# A nanobody against a Pseudomonas DUF7693 protein, edit by edit

The starting design is a 121-residue nanobody that rests all three of its binding loops (CDRs) on a DUF7693 domain-containing protein from Pseudomonas, mainly against the target's strands.

Target sequence: MTATAATVSAREAYQVLKDMALETRVISACAAADDTVSVETDGWRMVLLTQGTVLVGCQHCRSPDGRHGSLDSWQRYGTNPVALMSTWEHAQVERLLSVSQRQLHDTPV

Starting binder: EVQLVESGGRLVRTGGSLRLSCAASGDISGVYVVGWFRQAPGKEREVVAEIYTDTGSTWHADFVKGRFTISRDNAKNTVYLQMNSLKPEDTAVYYCAAVTLSSRDGLYNHWGQGTQVTVSS

In silico complex, binder last:
Amino acid sequence: MTATAATVSAREAYQVLKDMALETRVISACAAADDTVSVETDGWRMVLLTQGTVLVGCQHCRSPDGRHGSLDSWQRYGTNPVALMSTWEHAQVERLLSVSQRQLHDTPV
Amino acid sequence: EVQLVESGGRLVRTGGSLRLSCAASGDISGVYVVGWFRQAPGKEREVVAEIYTDTGSTWHADFVKGRFTISRDNAKNTVYLQMNSLKPEDTAVYYCAAVTLSSRDGLYNHWGQGTQVTVSS
């Protein structure tokens, strides 16, 4: 009997963001487009909403086991995962996204 | 219910190109992810590419990056997989699938029947 498999919750998505801020999960892919940044970490995939360099939301995510979550589903329960982040976590993830974009695309190997 | 029908699979030579189509019909309003999967004989089904319907954001598996591109035409309710630089290893049945807001576990809950792609030497 499974504890009912559920869509990825806002708190699960926040935990991934927190782990990235703490650098206990390493960003393995990072791609920016328009007002989004797509990231991969430990088999998780996330589409983050940005305004310039400022992280403003998490639009979608996918767990390593293929469960999806979206802002539309989380809004039924009143929160965006990014809204759960502390000021320090915000600043840290914003810095890491900038660095990871350069490291994954500009670093010679 | 949403219904997905794939088309475009055929025999092509190594290095060739092919575009697969996934036509969606029925109640498509709740679909928020569409993906292409493939399954080769004796192998497990694997995700090839995904597109999020609200942002248009895409993702491609590493083994197809630079060769395959997922896209959509909202006017036709159709998602495409453009496949370039095809290799014999790409031979598989390709499936279109969708995740809807009614999915209780967030997994793909609607699947097409599949279309065969065969890449010859």
């Amino acid at each position: 009997m499974t504890a009912t498999a559920a869509t990825v919750s806002a708190r699960e998505a926040y935990q991934v963001l927190k782990d990235m801020a703490l650098e206990t999960r390493v960003i393995s892919a990072c791609a920016a487009a328009d007002d989004t940044v797509s990231v991969e970490t430990d088999g998780w995939r996330m589409v983050l909403l940005t305004q310039g360099t400022v992280l403003v939301g998490c639009q979608h995510c996918r767990s390593p086991d293929g469960r999806h979550g979206s802002l539309d589903s989380w809004q039924r329960y009143g929160t965006n995962p990014v809204a759960l982040m502390s000021t320090w976590e915000h600043a840290q993830v914003e810095r890491l996204l900038s660095v990871s974009q350069r490291q994954l695309h500009d670093t010679p190997v | 219910e949403v219904q997905l029908v794939e088309s475009g699979g055929r025999l092509v030579r190594t290095g060739g190109s092919l575009r697969l189509s996934c036509a969606a019909s029925g109640d498509i309003s709740g679909v928020y992810v569409v993906g292409w999967f493939r399954q080769a004989p004796g192998k497990e089904r694997e995700v090839v590419a995904e597109i999020y319907t609200d942002t248009g954001s895409t993702w491609h598996a590493d083994f197809v990056k630079g060769r395959f591109t997922i896209s959509r035409d909202n006017a036709k309710n159709t998602v495409y997989l453009q496949m370039n630089s095809l290799k014999p290893e790409d031979t598989a049945v390709y499936y279109c699938a969708a995740v809807t807001l009614s999915s209780r576990d967030g997994l793909y809950n609607h699947w097409g029947q599949g279309t065969q792609v065969t890449v010859s030497s």

Every structure and binding change here comes from computation, and none has been measured. Residues are numbered sequentially along each chain, without an antibody numbering scheme.

Binder residues Tyr32 and Val33 in CDR1 and Val99, Gly106 and Tyr108 in CDR3 gather around target His68. In CDR2, Glu50 pairs with target Arg45 and Arg62, while Tyr52, Asp54, Thr55 and Trp59 meet neighbouring strand residues. Each round edits the template, meaning the best binder so far.

## Round 1: glutamate in place of Trp59

Problem: How does glutamate in place of Trp59 compare with the template?

Solution: It probably underperforms. This CDR2 tryptophan hydrogen-bonds to target Glu40 and lies against target Arg45. The variant has no reliable pose, but glutamate plausibly sacrifices that packing and repels Glu40. The template stays.

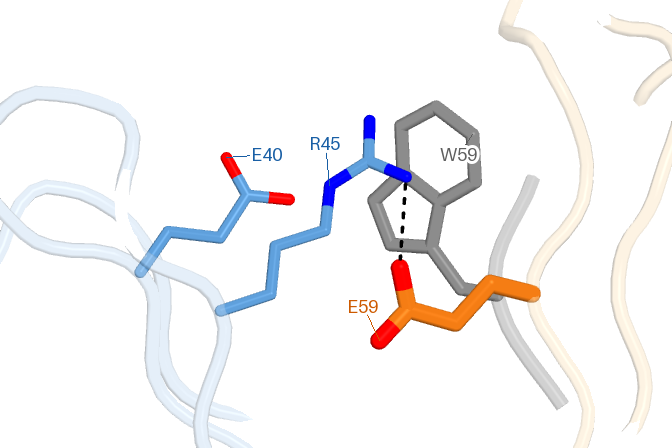
Glutamate in place of Trp59 beside target Glu40 and Arg45, with the old side chain gray, the new one orange and target residues blue. The close-ups each come from a single predicted structure, whose polar contacts are dashed; the description keeps to bonds found in a majority of the models.

## Round 2: glutamine in place of Glu50, threonine in place of Gly106

Problem: What happens to binding with glutamine at 50 and threonine at 106?

Solution: Predicted binding is impaired. Glu50 forms salt bridges with target Arg45 and Arg62, and both edited residues hydrogen-bond to target His68 in the template. The variant cannot be placed confidently, and either lost charge or added bulk could be responsible. Neither edit is kept.

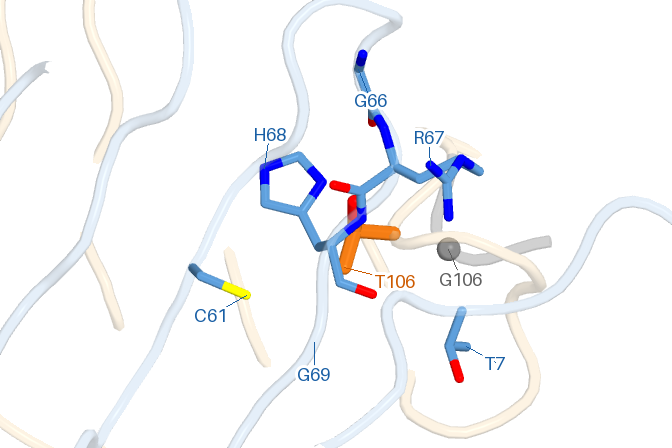
Threonine in place of Gly106, laid onto the template's pose near target Gly66, Arg67 and His68.

## Round 3: glutamate in place of Arg104

Problem: Does glutamate in place of Arg104 disrupt association?

Solution: No, modelled association is about the same. Both side chains only graze target Ala5, Ala6 and Thr7, which may be why this CDR3 position tolerates a charge reversal. The template keeps arginine.

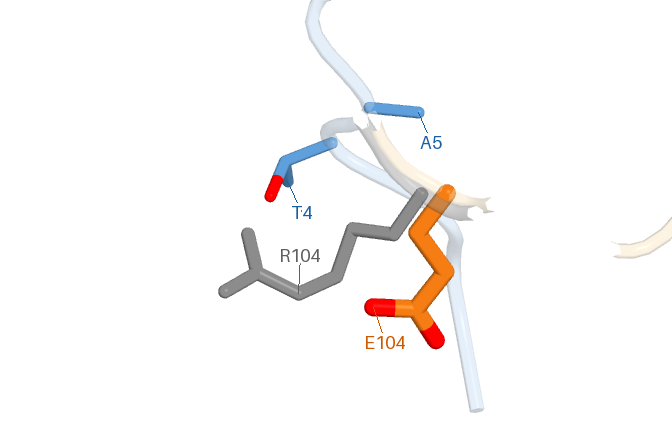
Glutamate in place of Arg104, with target Thr4 and Ala5.

## Round 4: phenylalanine in place of Tyr52, alanine in place of Leu107

Problem: Do phenylalanine at 52 and alanine at 107 help or hurt?

Solution: They are predicted to hurt. Tyr52 rests against target Val47, His60 and His68, while Leu107 in CDR3 covers target Gly66 and Arg67. The edits remove a hydroxyl and most of a hydrophobic side chain, and no dependable pose emerges. Their effects cannot be separated, and both are dropped.

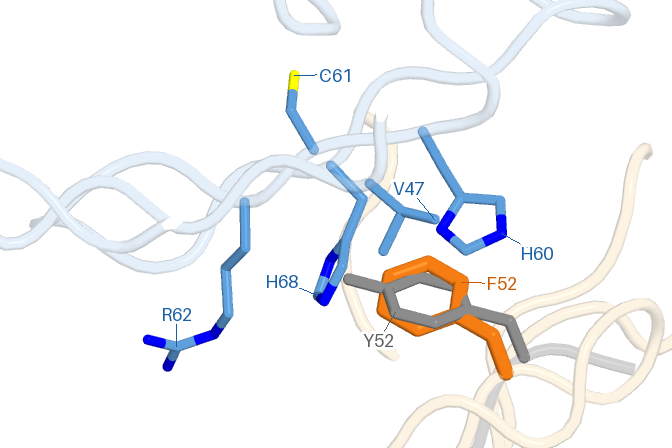
Phenylalanine in place of Tyr52, with target Val47, His60 and His68.

## Round 5: asparagine in place of Asp105

Problem: How does asparagine in place of Asp105 fare against the template?

Solution: It probably does worse. Asp105 in CDR3 touches target Ala5, and the variant has no trustworthy pose. Asparagine keeps the shape without the charge, but a contact with alanine does not explain why that matters. Aspartate stays.

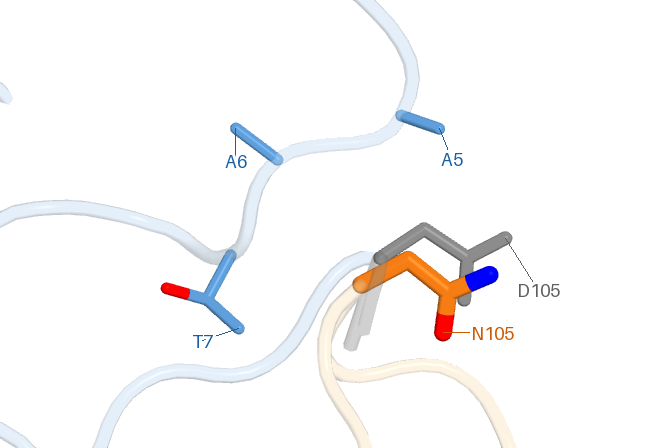
Asparagine in place of Asp105, with target Ala5, Ala6 and Thr7.

## Round 6: tyrosine in place of Ser57

Problem: What is the binding outcome of tyrosine in place of Ser57?

Solution: Binding is expected to weaken. Ser57 in CDR2 just brushes target Ser38 and Val47. An aromatic ring may be too large here, although there is no reliable pose to confirm crowding. Serine stays.

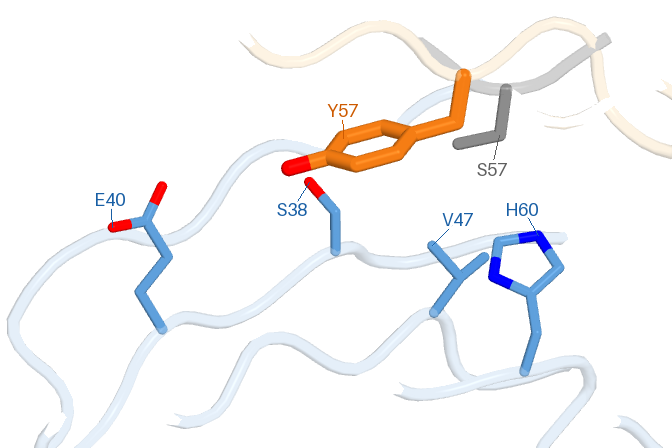
Tyrosine in place of Ser57, with target Ser38, Glu40, Val47 and His60.

## Round 7: leucine in place of Val99

Problem: Does leucine in place of Val99 disturb association?

Solution: No, computed association is essentially unaffected. Leucine meets target His68 as valine does, while binder Tyr32 and Val33 lose their packing on that histidine. The longer side chain seems only to redistribute contact, and the template keeps valine.

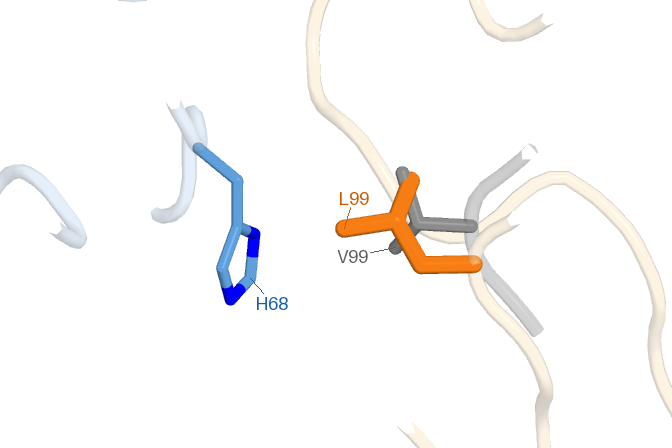
Leucine in place of Val99, with target His68.

## Round 8: valine in place of Thr55

Problem: Does valine in place of Thr55 help or hurt?

Solution: It is predicted to help. Both residues pack against target Gln59, and binder Tyr52 loses its contact with target His68. Valine replaces threonine's hydroxyl with a methyl group, so this CDR2 spot may prefer a nonpolar surface of the same shape. The variant becomes the template.

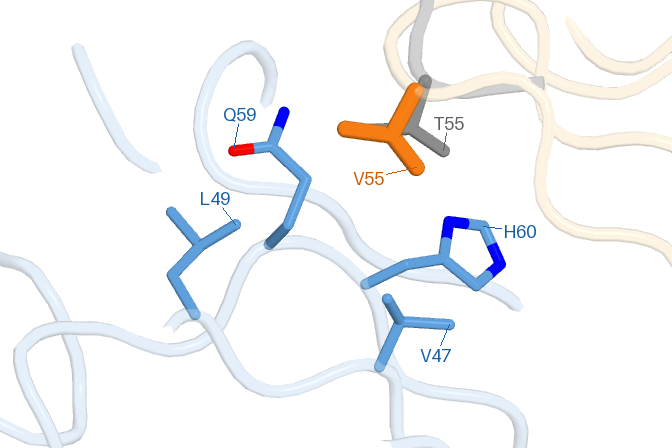
Valine in place of Thr55, with target Val47, Leu49, Gln59 and His60.

## Round 9: histidine in place of Tyr108

Problem: How does histidine in place of Tyr108 compare with the template?

Solution: It probably falls far short. Tyr108 leans on target His68, and the variant cannot be positioned with confidence. A smaller, more polar ring may pack less well or give CDR3 less support. Tyrosine stays.

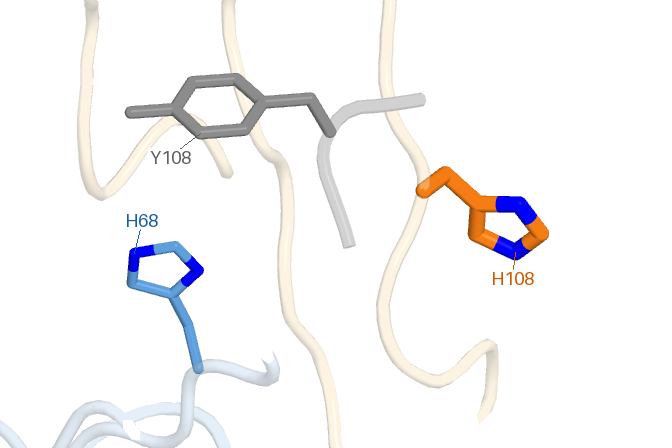
Histidine in place of Tyr108, laid onto the template's pose beside target His68.

## Round 10: serine in place of Asp54

Problem: What does serine in place of Asp54 do to binding?

Solution: Predicted binding improves. Serine preserves the hydrogen bond and packing with target Gln59, and binder Val55 gains contact with target Thr36. Shedding the charge may also help, since Asp54 sits near target Asp72 in the starting pose. Ser54 is carried forward.

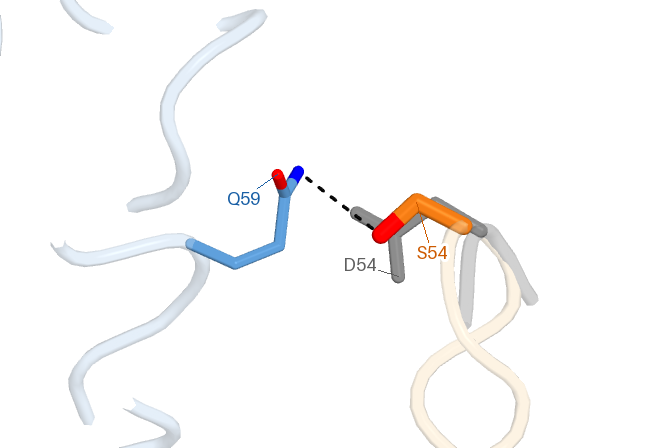
Serine in place of Asp54, with target Gln59.

## Round 11: leucine in place of Tyr52, asparagine in place of Arg104

Problem: Do leucine at 52 and asparagine at 104 disrupt association?

Solution: No, they promote it in the prediction. Leucine retains the packing on target Val47 and His60 but lacks the hydrogen bond that Tyr52 makes to target Arg45 in this template. Position 104 loses a backbone hydrogen bond to target Thr7, and binder Ser54 stops packing against target Gln59. These losses do not explain the gain, and neither edit can be credited alone. Both enter the template.

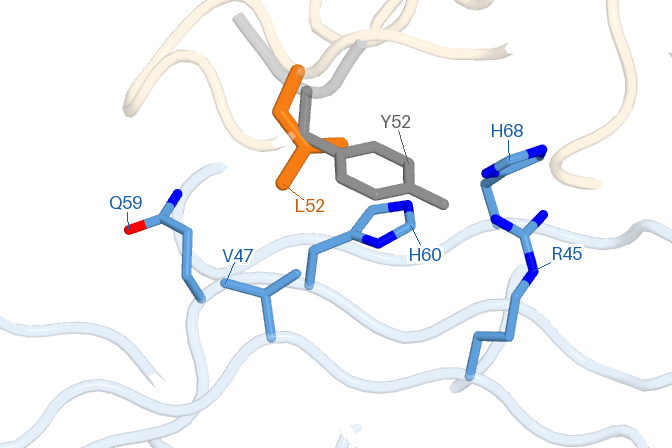
Leucine in place of Tyr52, with target Arg45, Val47 and His60.

## Round 12: threonine in place of Leu52

Problem: Does threonine in place of Leu52 help or hurt?

Solution: It is expected to hurt. Threonine touches target His60 but no longer reaches target Val47. New contacts, from binder Val33 to target His60 and binder Ser57 to target Ser38, apparently fail to compensate. Leucine stays.

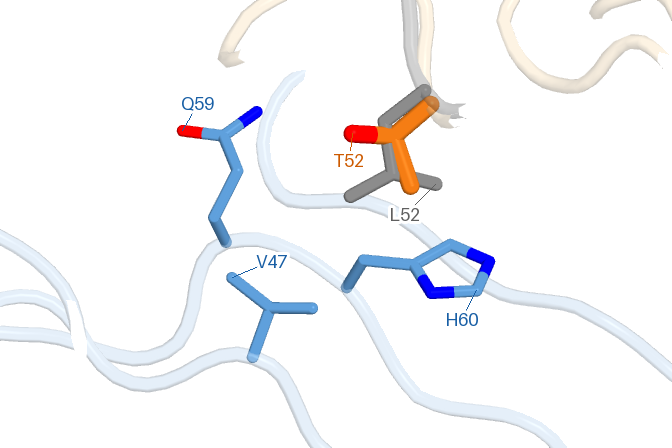
Threonine in place of Leu52, with target Val47, Gln59 and His60.

## Round 13: serine in place of Asp105, asparagine in place of Gly106

Problem: How do serine at 105 and asparagine at 106 fare against the template?

Solution: They probably underperform it by a wide margin. Asp105 contacts target Ala5, and Gly106 bonds backbone to backbone with target His68. The variant yields no credible pose. Losing glycine may strain this close approach, but either edit could contribute, and neither is kept.

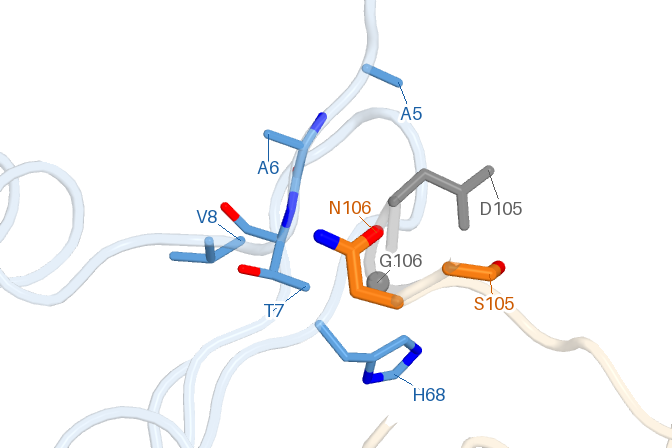
Serine in place of Asp105 and asparagine in place of Gly106, laid onto the template's pose near target Ala5, Thr7 and His68.

## Round 14: tryptophan in place of Glu50, methionine in place of Leu52

Problem: What is the binding outcome of tryptophan at 50 with methionine at 52?

Solution: Modelled binding is severely impaired. The binder adopts a different pose, with Trp50 hydrogen-bonding to target Gln75, and Met52 against target Val56, Val82, Ala83 and His90. Losing Glu50's salt bridges is a plausible cause, though the pair does not isolate it. The template stands.

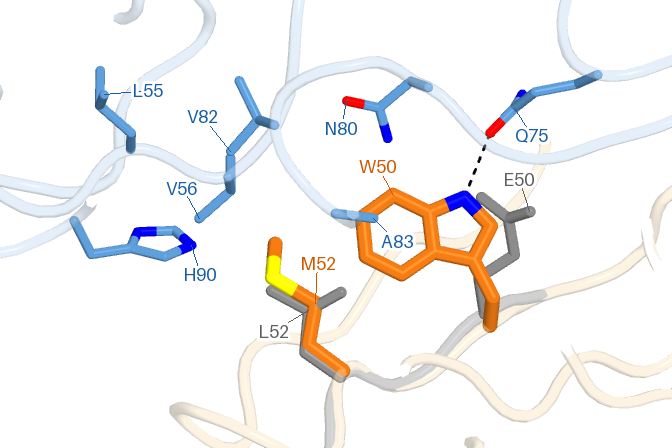
Tryptophan in place of Glu50 and methionine in place of Leu52, with the old binder laid onto the new pose near target Val56, Gln75, Val82 and His90.

## Round 15: serine in place of Leu52

Problem: Does serine in place of Leu52 disrupt association?

Solution: Yes, strongly, according to the prediction. Serine loses target Val47 and scarcely reaches target His60, although binder Val33 gains contact with that histidine. Together with the threonine result, this suggests that position 52 needs nonpolar reach. Leucine stays.

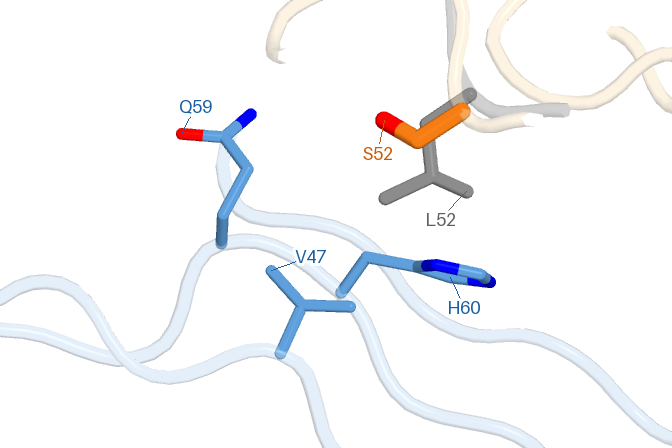
Serine in place of Leu52, with target Val47, Gln59 and His60.

## Round 16: aspartate in place of Trp59

Problem: Does aspartate in place of Trp59 help or hurt?

Solution: It is predicted to hurt greatly. Aspartate forms salt bridges with target Arg45 and Arg62, but binder Glu50 loses its own bridge to Arg45. The hydrogen bond to target Glu40 also gives way to two negative charges close together. These costs seem to outweigh the new bridges, and tryptophan stays.

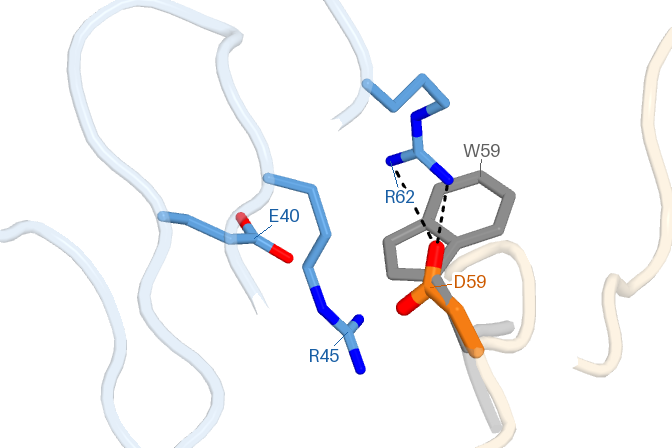
Aspartate in place of Trp59, with target Glu40, Arg45 and Arg62.

## Round 17: tyrosine in place of Glu50

Problem: How does tyrosine in place of Glu50 compare with the template?

Solution: It probably performs far worse. No reliable pose emerges, and a bulky neutral ring cannot replace the salt bridges to target Arg45 and Arg62. This single edit suggests that the acid matters, in keeping with both paired edits here. Glutamate stays.

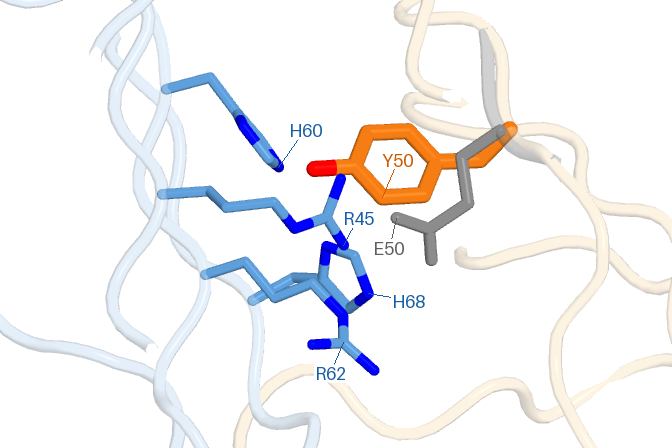
Tyrosine in place of Glu50, laid onto the template's pose near target Arg45, His60, Arg62 and His68.

## Round 18: glutamine in place of Ser57

Problem: What happens to binding with glutamine in place of Ser57?

Solution: Computed binding is impaired. Glutamine keeps the packing that serine now makes on target Val47 and adds a hydrogen bond to target Ser38, so the contacts do not explain the loss. As with tyrosine, size may be the difficulty. Serine stays.

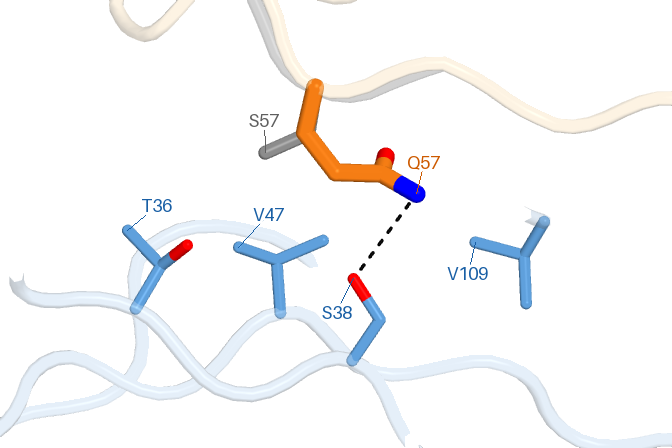
Glutamine in place of Ser57, with target Thr36, Ser38 and Val47.

## Round 19: glutamine in place of Ser103

Problem: Does glutamine in place of Ser103 disrupt association?

Solution: Yes, predicted association suffers badly. Ser103 only skims target Thr7, and glutamine makes no consistent target contact. Yet binder Tyr32 loses its hydrogen bond to the backbone of target His68, while binder Asp105 and Leu107 lose packing on target Ala5 and Gly66, respectively. Serine may help hold CDR3 in shape, and it stays.

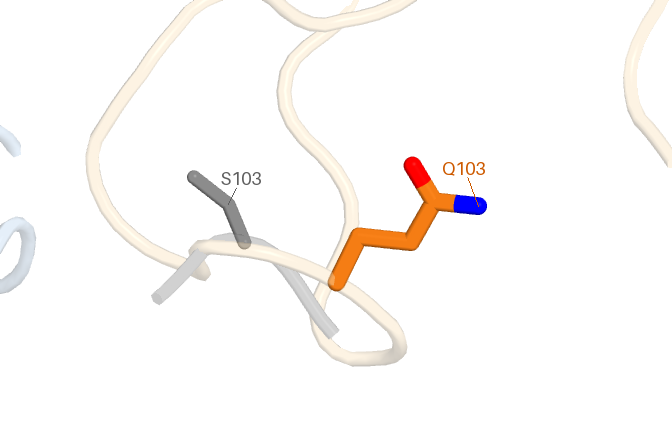
Glutamine in place of Ser103, with no target residue close enough to be drawn.

## What this target wants from a binder

The best design is the Round 11 variant, predicted to rank far above the start. It carries leucine in place of Tyr52, serine in place of Asp54, valine in place of Thr55 and asparagine in place of Arg104. Its interface is modelled with moderate confidence.

Final binder: EVQLVESGGRLVRTGGSLRLSCAASGDISGVYVVGWFRQAPGKEREVVAEILTSVGSTWHADFVKGRFTISRDNAKNTVYLQMNSLKPEDTAVYYCAAVTLSSNDGLYNHWGQGTQVTVSS

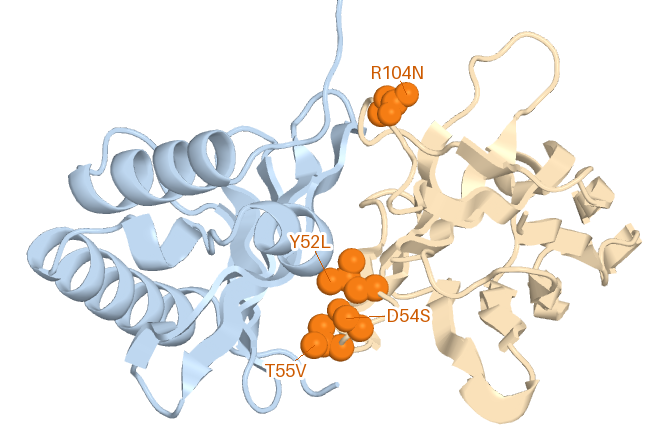
The final complex, with the target pale blue, the binder pale orange and side chains that differ from the start as orange spheres.

In CDR2, the predictions favor glutamate at 50 facing target Arg45 and Arg62, and tryptophan at 59 spanning target Glu40 and Arg45. They also favor a leucine-like side chain at 52 that reaches target Val47 and His60, a small residue at 57, and neutral serine at 54 and nonpolar valine at 55 against target Gln59.

Around target His68, the favored design keeps binder Tyr32, Val33, Val99, Tyr108 and the backbone hydrogen bond of Gly106, with Ser103 and Asp105 retained in CDR3. Positions 99 and 104 allow some variation.

The predictions disfavor an acid at 59, loss of the acid at 50, short polar residues at 52 and larger side chains at 57 or 103. An added hydrogen bond or salt bridge does not by itself improve predicted binding.